User: The target is an ASCH domain-containing protein from Thermoproteota: MARRRSVQQVEPQTFLMSIRPQFAFQILRGEKKFELRRWIGVPVAPGSVVVIYASGSVKALVGEFLVGRVYHGAPEEVWKQVMMHPSPGVDRDDWPYIRGAKKAMALEVEKVIVYPRQVTLQELRRIIPGWQPPISYKVLREGDPLYELIVKRLRRLAGYDEELGVMEKL
The starting design is a 72-residue minibinder: MSIPERIIEKLRKHFKVDETGKVEYHKQASPDTFVFDLKKSKKDKLWIKSWVRYDPENDEFYLTARRRFIKQ

Here is the predicted structure of the unmutated complex.
């Protein structure tokens, strides 16, 4: 008789991602419906939230997006799945970000939150000495200074209310 | 019943959705995760977006995330 198990998969979480300004603002304007990323061993579950650090010349937290569908697999498979959507907002500029990876992922942009004020790298370091943006992305956990001191405040100012990481049996 | 239909019944019970409320299947977000928009009563302005994971091995459903929003 097989033993029953609860679902022990990755929970929806808050992530911090460094995104090139072009793509970051395409997301925030609702033009880019999928964010593509190489797999780095950290899974992203549907229902997660991505805090956007716009890199390059912007160097600031600019907003968030809610993750809808998640595709993962070989880059070509992920690309094919994204391109099946009407107007995915992904083109030749995006392909290099997953080309050649063993595993890639695509995160559907379900809903965006544009922060009313950007929080610059200089401000971030003033509040959290030595702060560095991620190379690609990382989990932003409860207790993390960025999450506690800055993100929660930005969410309240934006009027956003959420409950992530819930694992309630129905 | 289909998996989304079974989830709708469980969500109505879990969120205590009344006769005037709605639970709408929105999409399948991954092989095991389904997304719903629900409103507990017609008088509520806020909708709740819910992600539900189905565990076929145990035939169990888990609410994994929810968010409140004003539907436009």
């Amino acid at each position: 008789m097989a033993r029953r198990r609860s679902v022990q998969q990755v929970e929806p979480q808050t992530f911090l991602m460094s995104i090139r300004p072009q793509f970051a603002f395409q997301i925030l304007r609702g033009e880019k419906k999928f964010e593509l990323r190489r797999w780095i061993g950290v899974p992203v579950a549907p229902g997660s939230v991505v805090v956007i650090y716009a890199s390059g010349s912007v160097k600031a937290l600019v907003g968030e997006f809610l993750v809808g569908r998640v595709y993962h697999g070989a880059p070509e498979e992920v690309w094919k799945q994204v391109m099946m959507h009407p107007s995915p907002g992904v083109d030749r500029d995006d392909w290099p970000y997953i080309r050649g990876a063993k595993k890639a992922m695509a995160l559907e942009v379900e809903k965006v939150i544009v922060y009313p004020r950007q929080v610059t790298l200089q401000e971030l370091r003033r509040i959290i000495p030595g702060w560095q943006p991620p190379i690609s992305y990382k989990v932003l956990r409860e207790g993390d200074p960025l999450y506690e001191l800055i993100v929660k405040r930005l969410r309240r100012l934006a009027g956003y209310d959420e409950e992530l990481g819930v694992m309630e049996k129905l | 019943m289909s998996i989304p239909e079974r989830i709708i019944e469980k969500l109505r019970k879990h969120f205590k959705v009344d006769e005037t409320g709605k639970v709408e299947y929105h999409k399948q977000a991954s092989p095991d995760t389904f997304v719903f928009d629900l409103k507990k009563s017609k008088k509520d302005k806020l909708w709740i977006k819910s992600w539900v994971r189905y565990d076929p091995e145990n035939d169990e459903f888990y609410l994994t995330a929810r968010r409140r929003f004003i539907k436009q």
Where does it sit?

Model: The binder's fourth strand pairs with the target's C-terminal tail, between Glu163 and Leu170, and its first helix covers Leu170. Its other strands reach the target's Pro46, Gly47, Leu66 and the charged group Arg69, Glu108 and Glu110. None of these binders has been made or assayed, so all structures and outcomes are predictions.

User: The first mutant edits the binder with Ser30Pro and Val52Glu. How does it fare?

Model: It ranks worse than the starting design, which remains the current lead. Val52 rests against the target's Leu170, while Ser30 only grazes Pro46. The mutant has no reliable pose, so causes are inferred: glutamate puts charge in a greasy contact, and proline may distort the first strand.

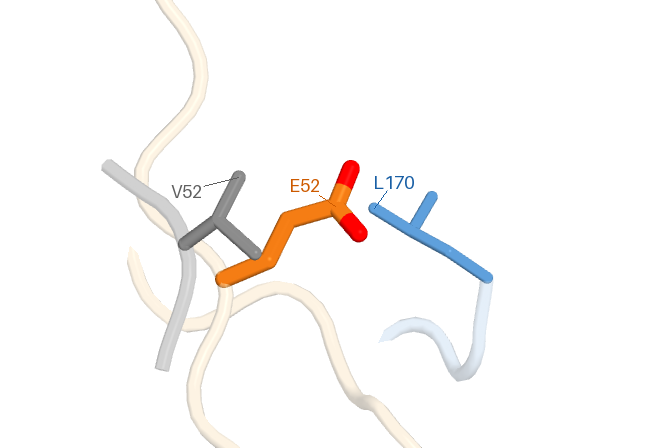
Val52Glu, overlaid on the earlier pose near the target's Leu170, with the old side chain gray, the new one orange and target residues blue. The close-ups each come from a single predicted structure, whose polar contacts are dashed; the description keeps to bonds found in a majority of the models.

User: What about Phe61Val with Leu63Lys?

Model: The pair is predicted to be harmful, and the binder's placement becomes uncertain. Both original side chains pack on the target's Leu170, and Leu63 also meets Val166. Shrinking one and charging the other probably weakens the hydrophobic cover over the tail.

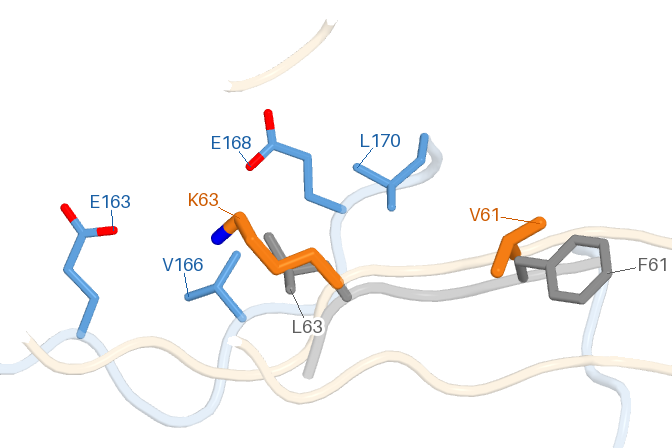
Leu63Lys and Phe61Val with the target's Val166, Glu168 and Leu170.

User: And Arg66Asn alone?

Model: It is predicted to be harmless, with no gain, so the lead stands. The salt bridge to the target's Glu163 gives way to a hydrogen bond, and their backbone pairing survives. The positive charge appears dispensable.

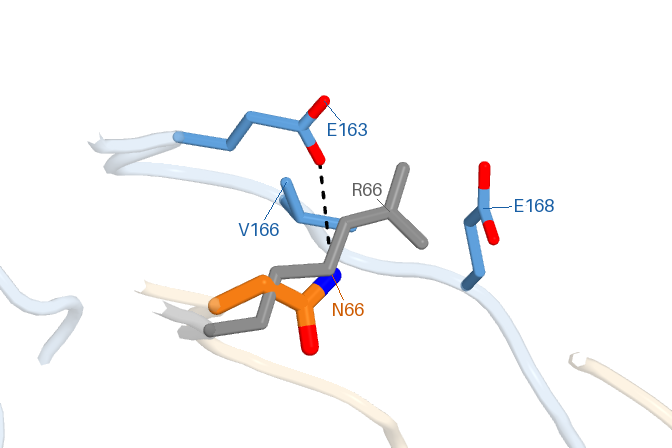
Arg66Asn with the target's Glu163, Val166 and Glu168.

User: How do Asn58Gln and Ala65Asn do?

Model: This mutant underperforms in silico and finds no dependable pose. Asn58 lies in a loop without lasting target contact, whereas Ala65 sits against the target's Pro12. A larger, polar side chain may fit poorly there, though neither edit is isolated.

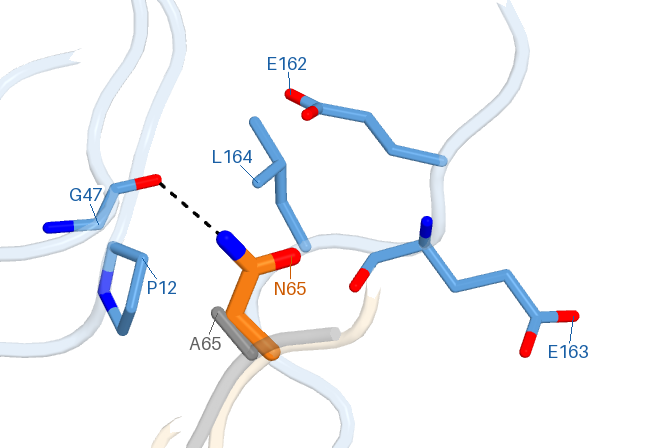
Ala65Asn with the target's Pro12, Gly47 and Leu164.

User: Next come Leu11Phe, Trp51Gln, Leu63Arg and Arg68Asn.

Model: The result is expected to be a weaker binder, with its position unresolved. Polar side chains replace Trp51, which covers the target's Pro46, Gly47 and Leu66, and Leu63 on the tail. Leu11 grows beside Leu170, and Arg68 gives up the charge that pairs with Asp161 and Glu163. Any of these could contribute.

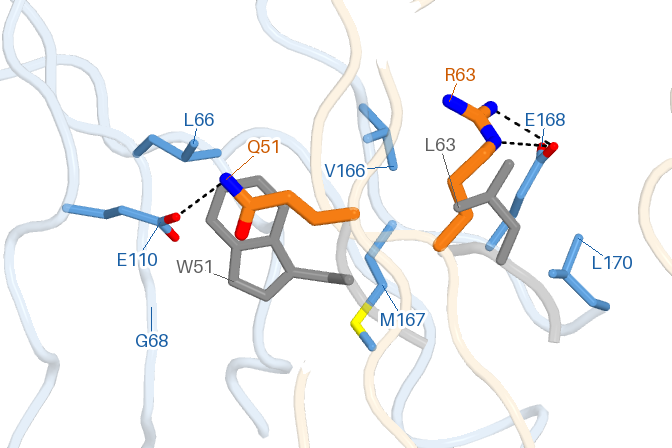
Leu63Arg and Trp51Gln with the target's Leu66, Val166 and Leu170.

User: What happens with Lys10Ile, Leu11Gln, Gln28Phe and Leu63Phe?

Model: Together they are computed to be unfavorable, and no clear pose emerges. Lys10, Leu11 and Leu63 all surround the target's Leu170, while Gln28 just brushes Arg69. A polar residue at 11 or a bulky ring at 63 could upset that cluster.

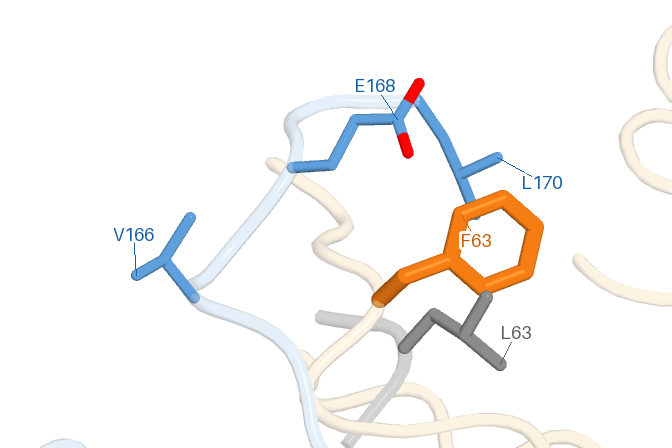
Leu63Phe with the target's Val166, Glu168 and Leu170.

User: And Lys27Met, Asp55Trp, Asp59Gln and Tyr62Trp?

Model: The mutant ranks about level and is not kept. Met27 lies on the target's Gly68 and Arg69, removing a like-charge encounter with Arg69 but also the salt bridges to Glu108 and Glu110. Trp55 reaches Arg4, Trp62 adds Glu168 to its contacts with Met167 and Lys169, and position 59 stays clear of the target. The binder's Arg53 loses its hydrogen bond to the target's Val10 backbone. Gains and losses may cancel.

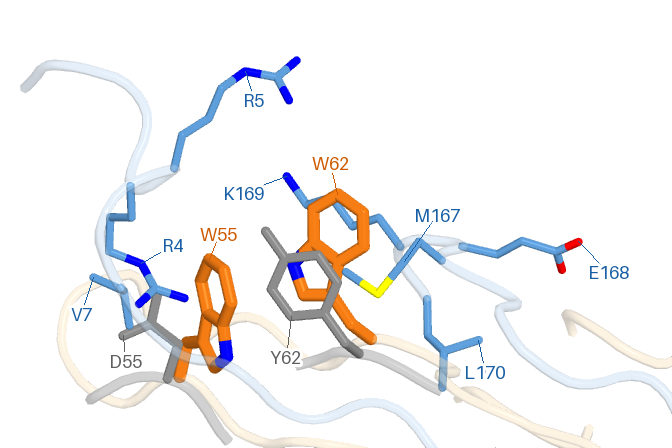
Tyr62Trp and Asp55Trp with the target's Arg4, Met167, Glu168 and Lys169.

User: What do Arg53Glu and Arg66Lys do?

Model: They are predicted to be harmful, leaving no trustworthy pose. Lysine keeps the charge facing the target's Glu163, so the reversal at 53 is the likelier cause. Arg53's bond to Val10 also vanishes in the previous mutant without a net penalty, so that loss alone explains little.

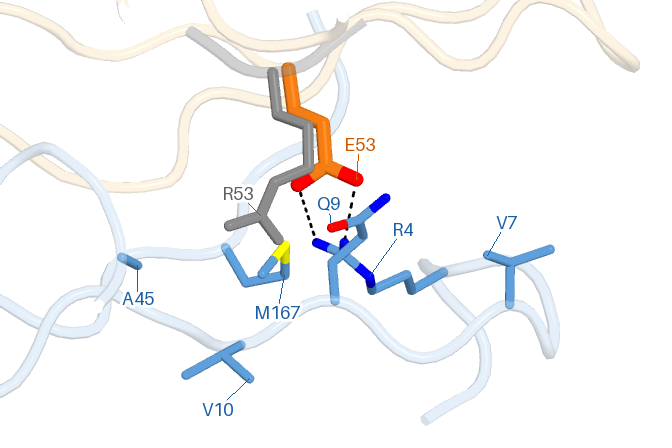
Arg53Glu with the target's Arg4, Gln9 and Val10.

User: How about Glu57Asp, Asn58Trp, Phe61Ser and Arg66Ala?

Model: This combination ranks worse, and its docking is uncertain. The loop residues 57 and 58 have no stable target contacts to lose, and alanine cannot form Arg66's salt bridge to Glu163. Replacing the Phe61 ring on the target's Leu170 with a small polar group is a plausible cause.

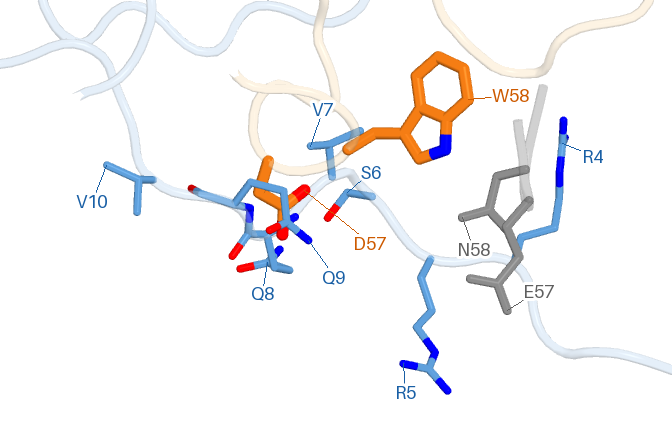
Glu57Asp and Asn58Trp, overlaid on the earlier pose, with the target's Arg4 through Val10.

User: Now Leu11Tyr, Lys27His, Arg53Ser and Leu63Lys?

Model: A weaker binder is expected, with no settled pose. The edits alter both leucines that meet the target's Leu170, as well as the side chains bonding to Glu108, Glu110 and Val10. Charge at 63 is again suspect, but never appears alone.

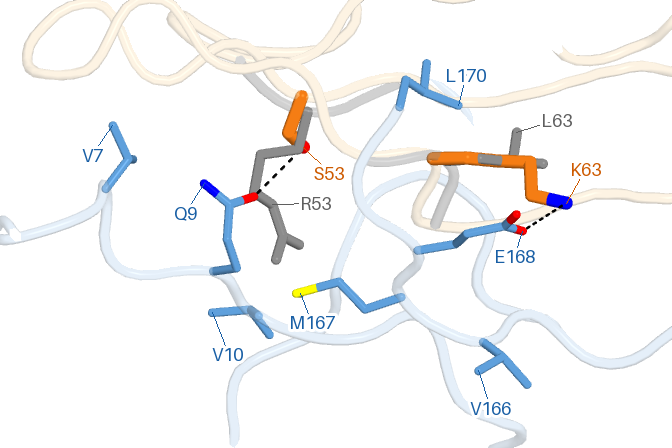
Leu63Lys and Arg53Ser with the target's Val10, Val166 and Leu170.

User: What of Glu60Met with Phe69Leu?

Model: The pair is computed to be neutral and is left behind. Met60 still lies along the target's Lys169, without the salt bridge, and Leu69 settles against Lys111 and Tyr160, where phenylalanine only skims Lys111. Arg53 again lets go of Val10. The added packing may offset the polar losses.

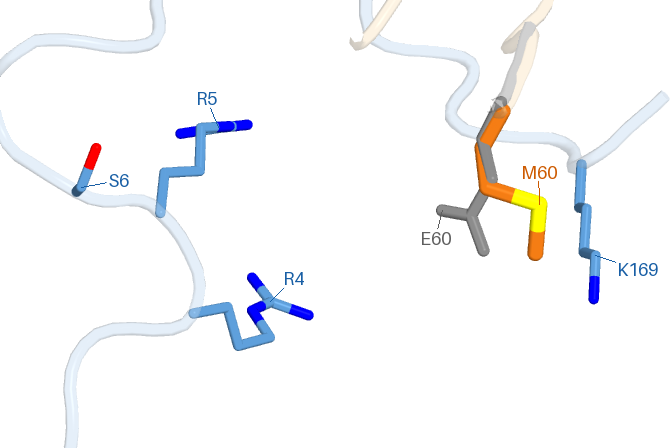
Glu60Met with the target's Arg4, Arg5 and Lys169.

User: And Val52Met, Asp55Glu, Phe61Tyr and Arg66Leu?

Model: In silico, this performs much like the current lead, which stays. Met52 keeps the contact with the target's Leu170, Tyr61 keeps only the backbone bond to it, and Glu55 hardly reaches Arg4. Leu66 of the binder holds its backbone pairing with Glu163 without a charge. Leu11's contact with Leu170 and Arg53's with Val10 drop out, at no evident net cost.

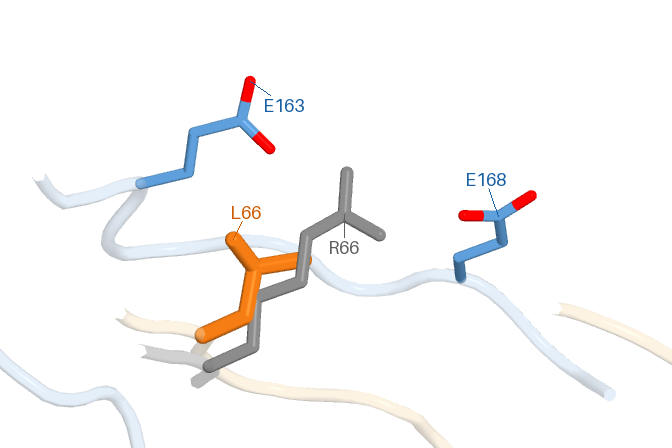
Arg66Leu with the target's Glu163 and Glu168.

User: What does Arg67Tyr do?

Model: It ranks far better and becomes the current lead. Tyrosine keeps the hydrogen bond to the target's Gly47 backbone and the packing on Leu66, Tyr160, Glu162 and Leu164, and now also presses against Gly47 and Val49. The salt bridge to Glu162 and hydrogen bond to Tyr160 go. This largely hydrophobic pocket seems to suit a ring with a polar tip better than a charged chain. Elsewhere, the binder's Trp51 reaches Glu110, and Thr64 gains a backbone bond with Gly165.

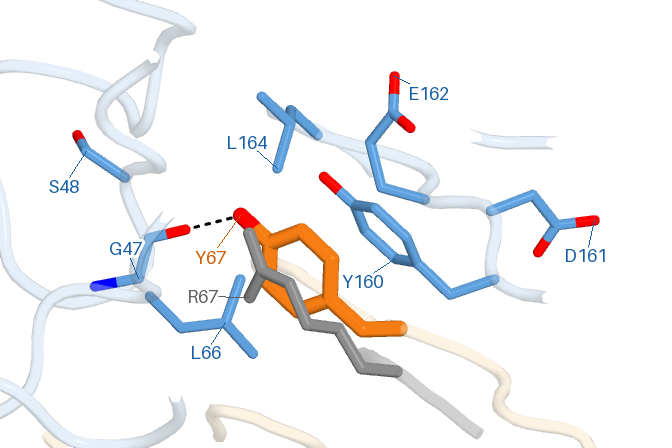
Arg67Tyr with the target's Gly47, Leu66, Tyr160, Glu162 and Leu164.

User: On that lead, how does Ala29Ser fare?

Model: It is computed to be highly unfavorable, and the pose is no longer dependable. Alanine's methyl group sits on the target's Pro46. Serine adds only a hydroxyl, which suggests a snug, nonpolar spot where a polar group finds no partner.

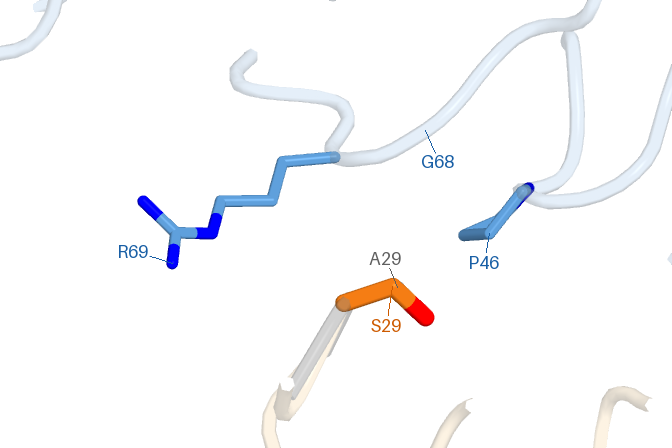
Ala29Ser with the target's Pro46, Gly68 and Arg69.

User: And Ser30Ala with Trp51Phe?

Model: This mutant outperforms the current lead in silico and replaces it. Phe51 stays on the target's Pro46 and Gly47 but gives up Leu66 and Glu110. Ala30, like serine, only grazes Pro46, and the binder's Ala65 gains contact with Leu164. The smaller ring may let the surfaces seat more closely, but the contacts do not clearly explain the gain, and either edit could be responsible.

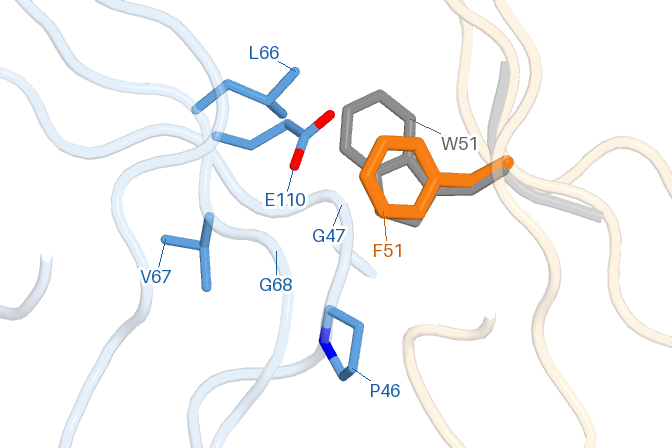
Trp51Phe with the target's Pro46, Gly47, Leu66 and Glu110.

User: What about Lys27Tyr, Ser50Asn, Tyr62Trp and Arg66Ala?

Model: The set is predicted to be helpful, and all four edits carry forward. Tyr27 lies across the target's Gly68, Arg69 and Glu110, trading salt bridges for a hydrogen bond to Glu110 and removing the like charge beside Arg69. Trp62 extends onto Glu168, Ala66 gives up arginine's bonds to the tail, and position 50 remains out of contact.

The binder's Ala30 and Thr33 now pack on Pro46, and Ala29 regains a backbone bond with Val70. His26 loses its bond to Glu110, and Leu63 and Thr64 lose backbone bonds to Met167 and Gly165. A closer fit around Pro46 may outweigh these losses, though no single edit can be credited.

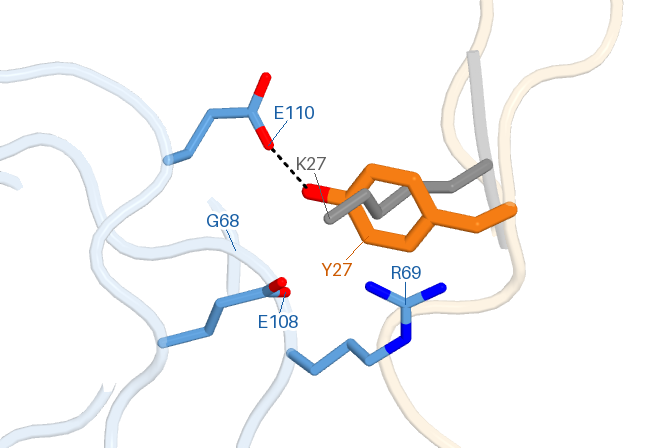
Lys27Tyr with the target's Gly68, Arg69, Glu108 and Glu110.

User: How do Leu63Tyr and Thr64Val fare?

Model: The mutant is expected to be a much weaker binder and is not kept. Tyr63 retains the backbone bond to the target's Glu168 and the contact with Leu170, and adds packing on Glu168. Val64 meets Pro12 and Met167 just as threonine does. These contacts do not account for the drop, though crowding by the ring or loss of threonine's hydroxyl is possible.

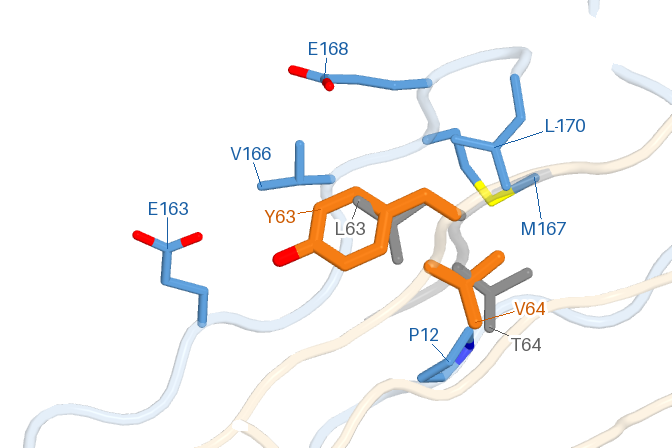
Leu63Tyr and Thr64Val with the target's Pro12, Met167, Glu168 and Leu170.

User: Which design is best overall?

Model: It is the lead carrying Lys27Tyr, Ser30Ala, Ser50Asn, Trp51Phe, Tyr62Trp, Arg66Ala and Arg67Tyr. It ranks far better than the start and has a confidently predicted interface.

Its sequence is: MSIPERIIEKLRKHFKVDETGKVEYHYQAAPDTFVFDLKKSKKDKLWIKNFVRYDPENDEFWLTAAYRFIKQ

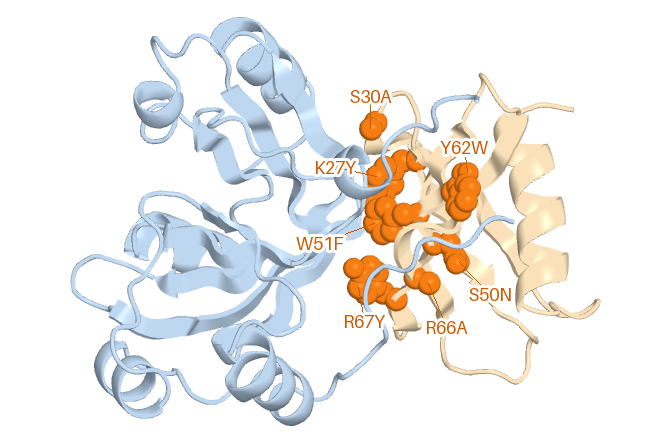
The final complex, with the target pale blue, the binder pale orange and side chains that differ from the start as orange spheres.

User: What does this target want from a binder?

Model: The predictions favor a strand paired with the target's tail, backed by well-fitted hydrophobic side chains. The clearest preferences come from single edits: tyrosine at binder position 67, packing on the target's Val49, Leu66 and Leu164 while bonding to the Gly47 backbone, and alanine at 29 against Pro46.

Combined edits support phenylalanine at 51 and alanine at 30 over Pro46, tyrosine at 27 across Arg69 and Glu110, and tryptophan at 62 along the tail. They also favor keeping the binder's Leu11, Val52, Phe61 and Leu63 around the target's Leu170, and Thr64 and Ala65 at Pro12. Salt bridges from positions 27, 60, 66 and 67 appear replaceable.

The predictions argue against serine at 29 and, less directly, against charge at 52 or 63, small residues at 61, and polar replacements at 51 or 65. Leucine is the safest choice at 63, since every mutant that replaces it ranks worse, although always alongside other edits.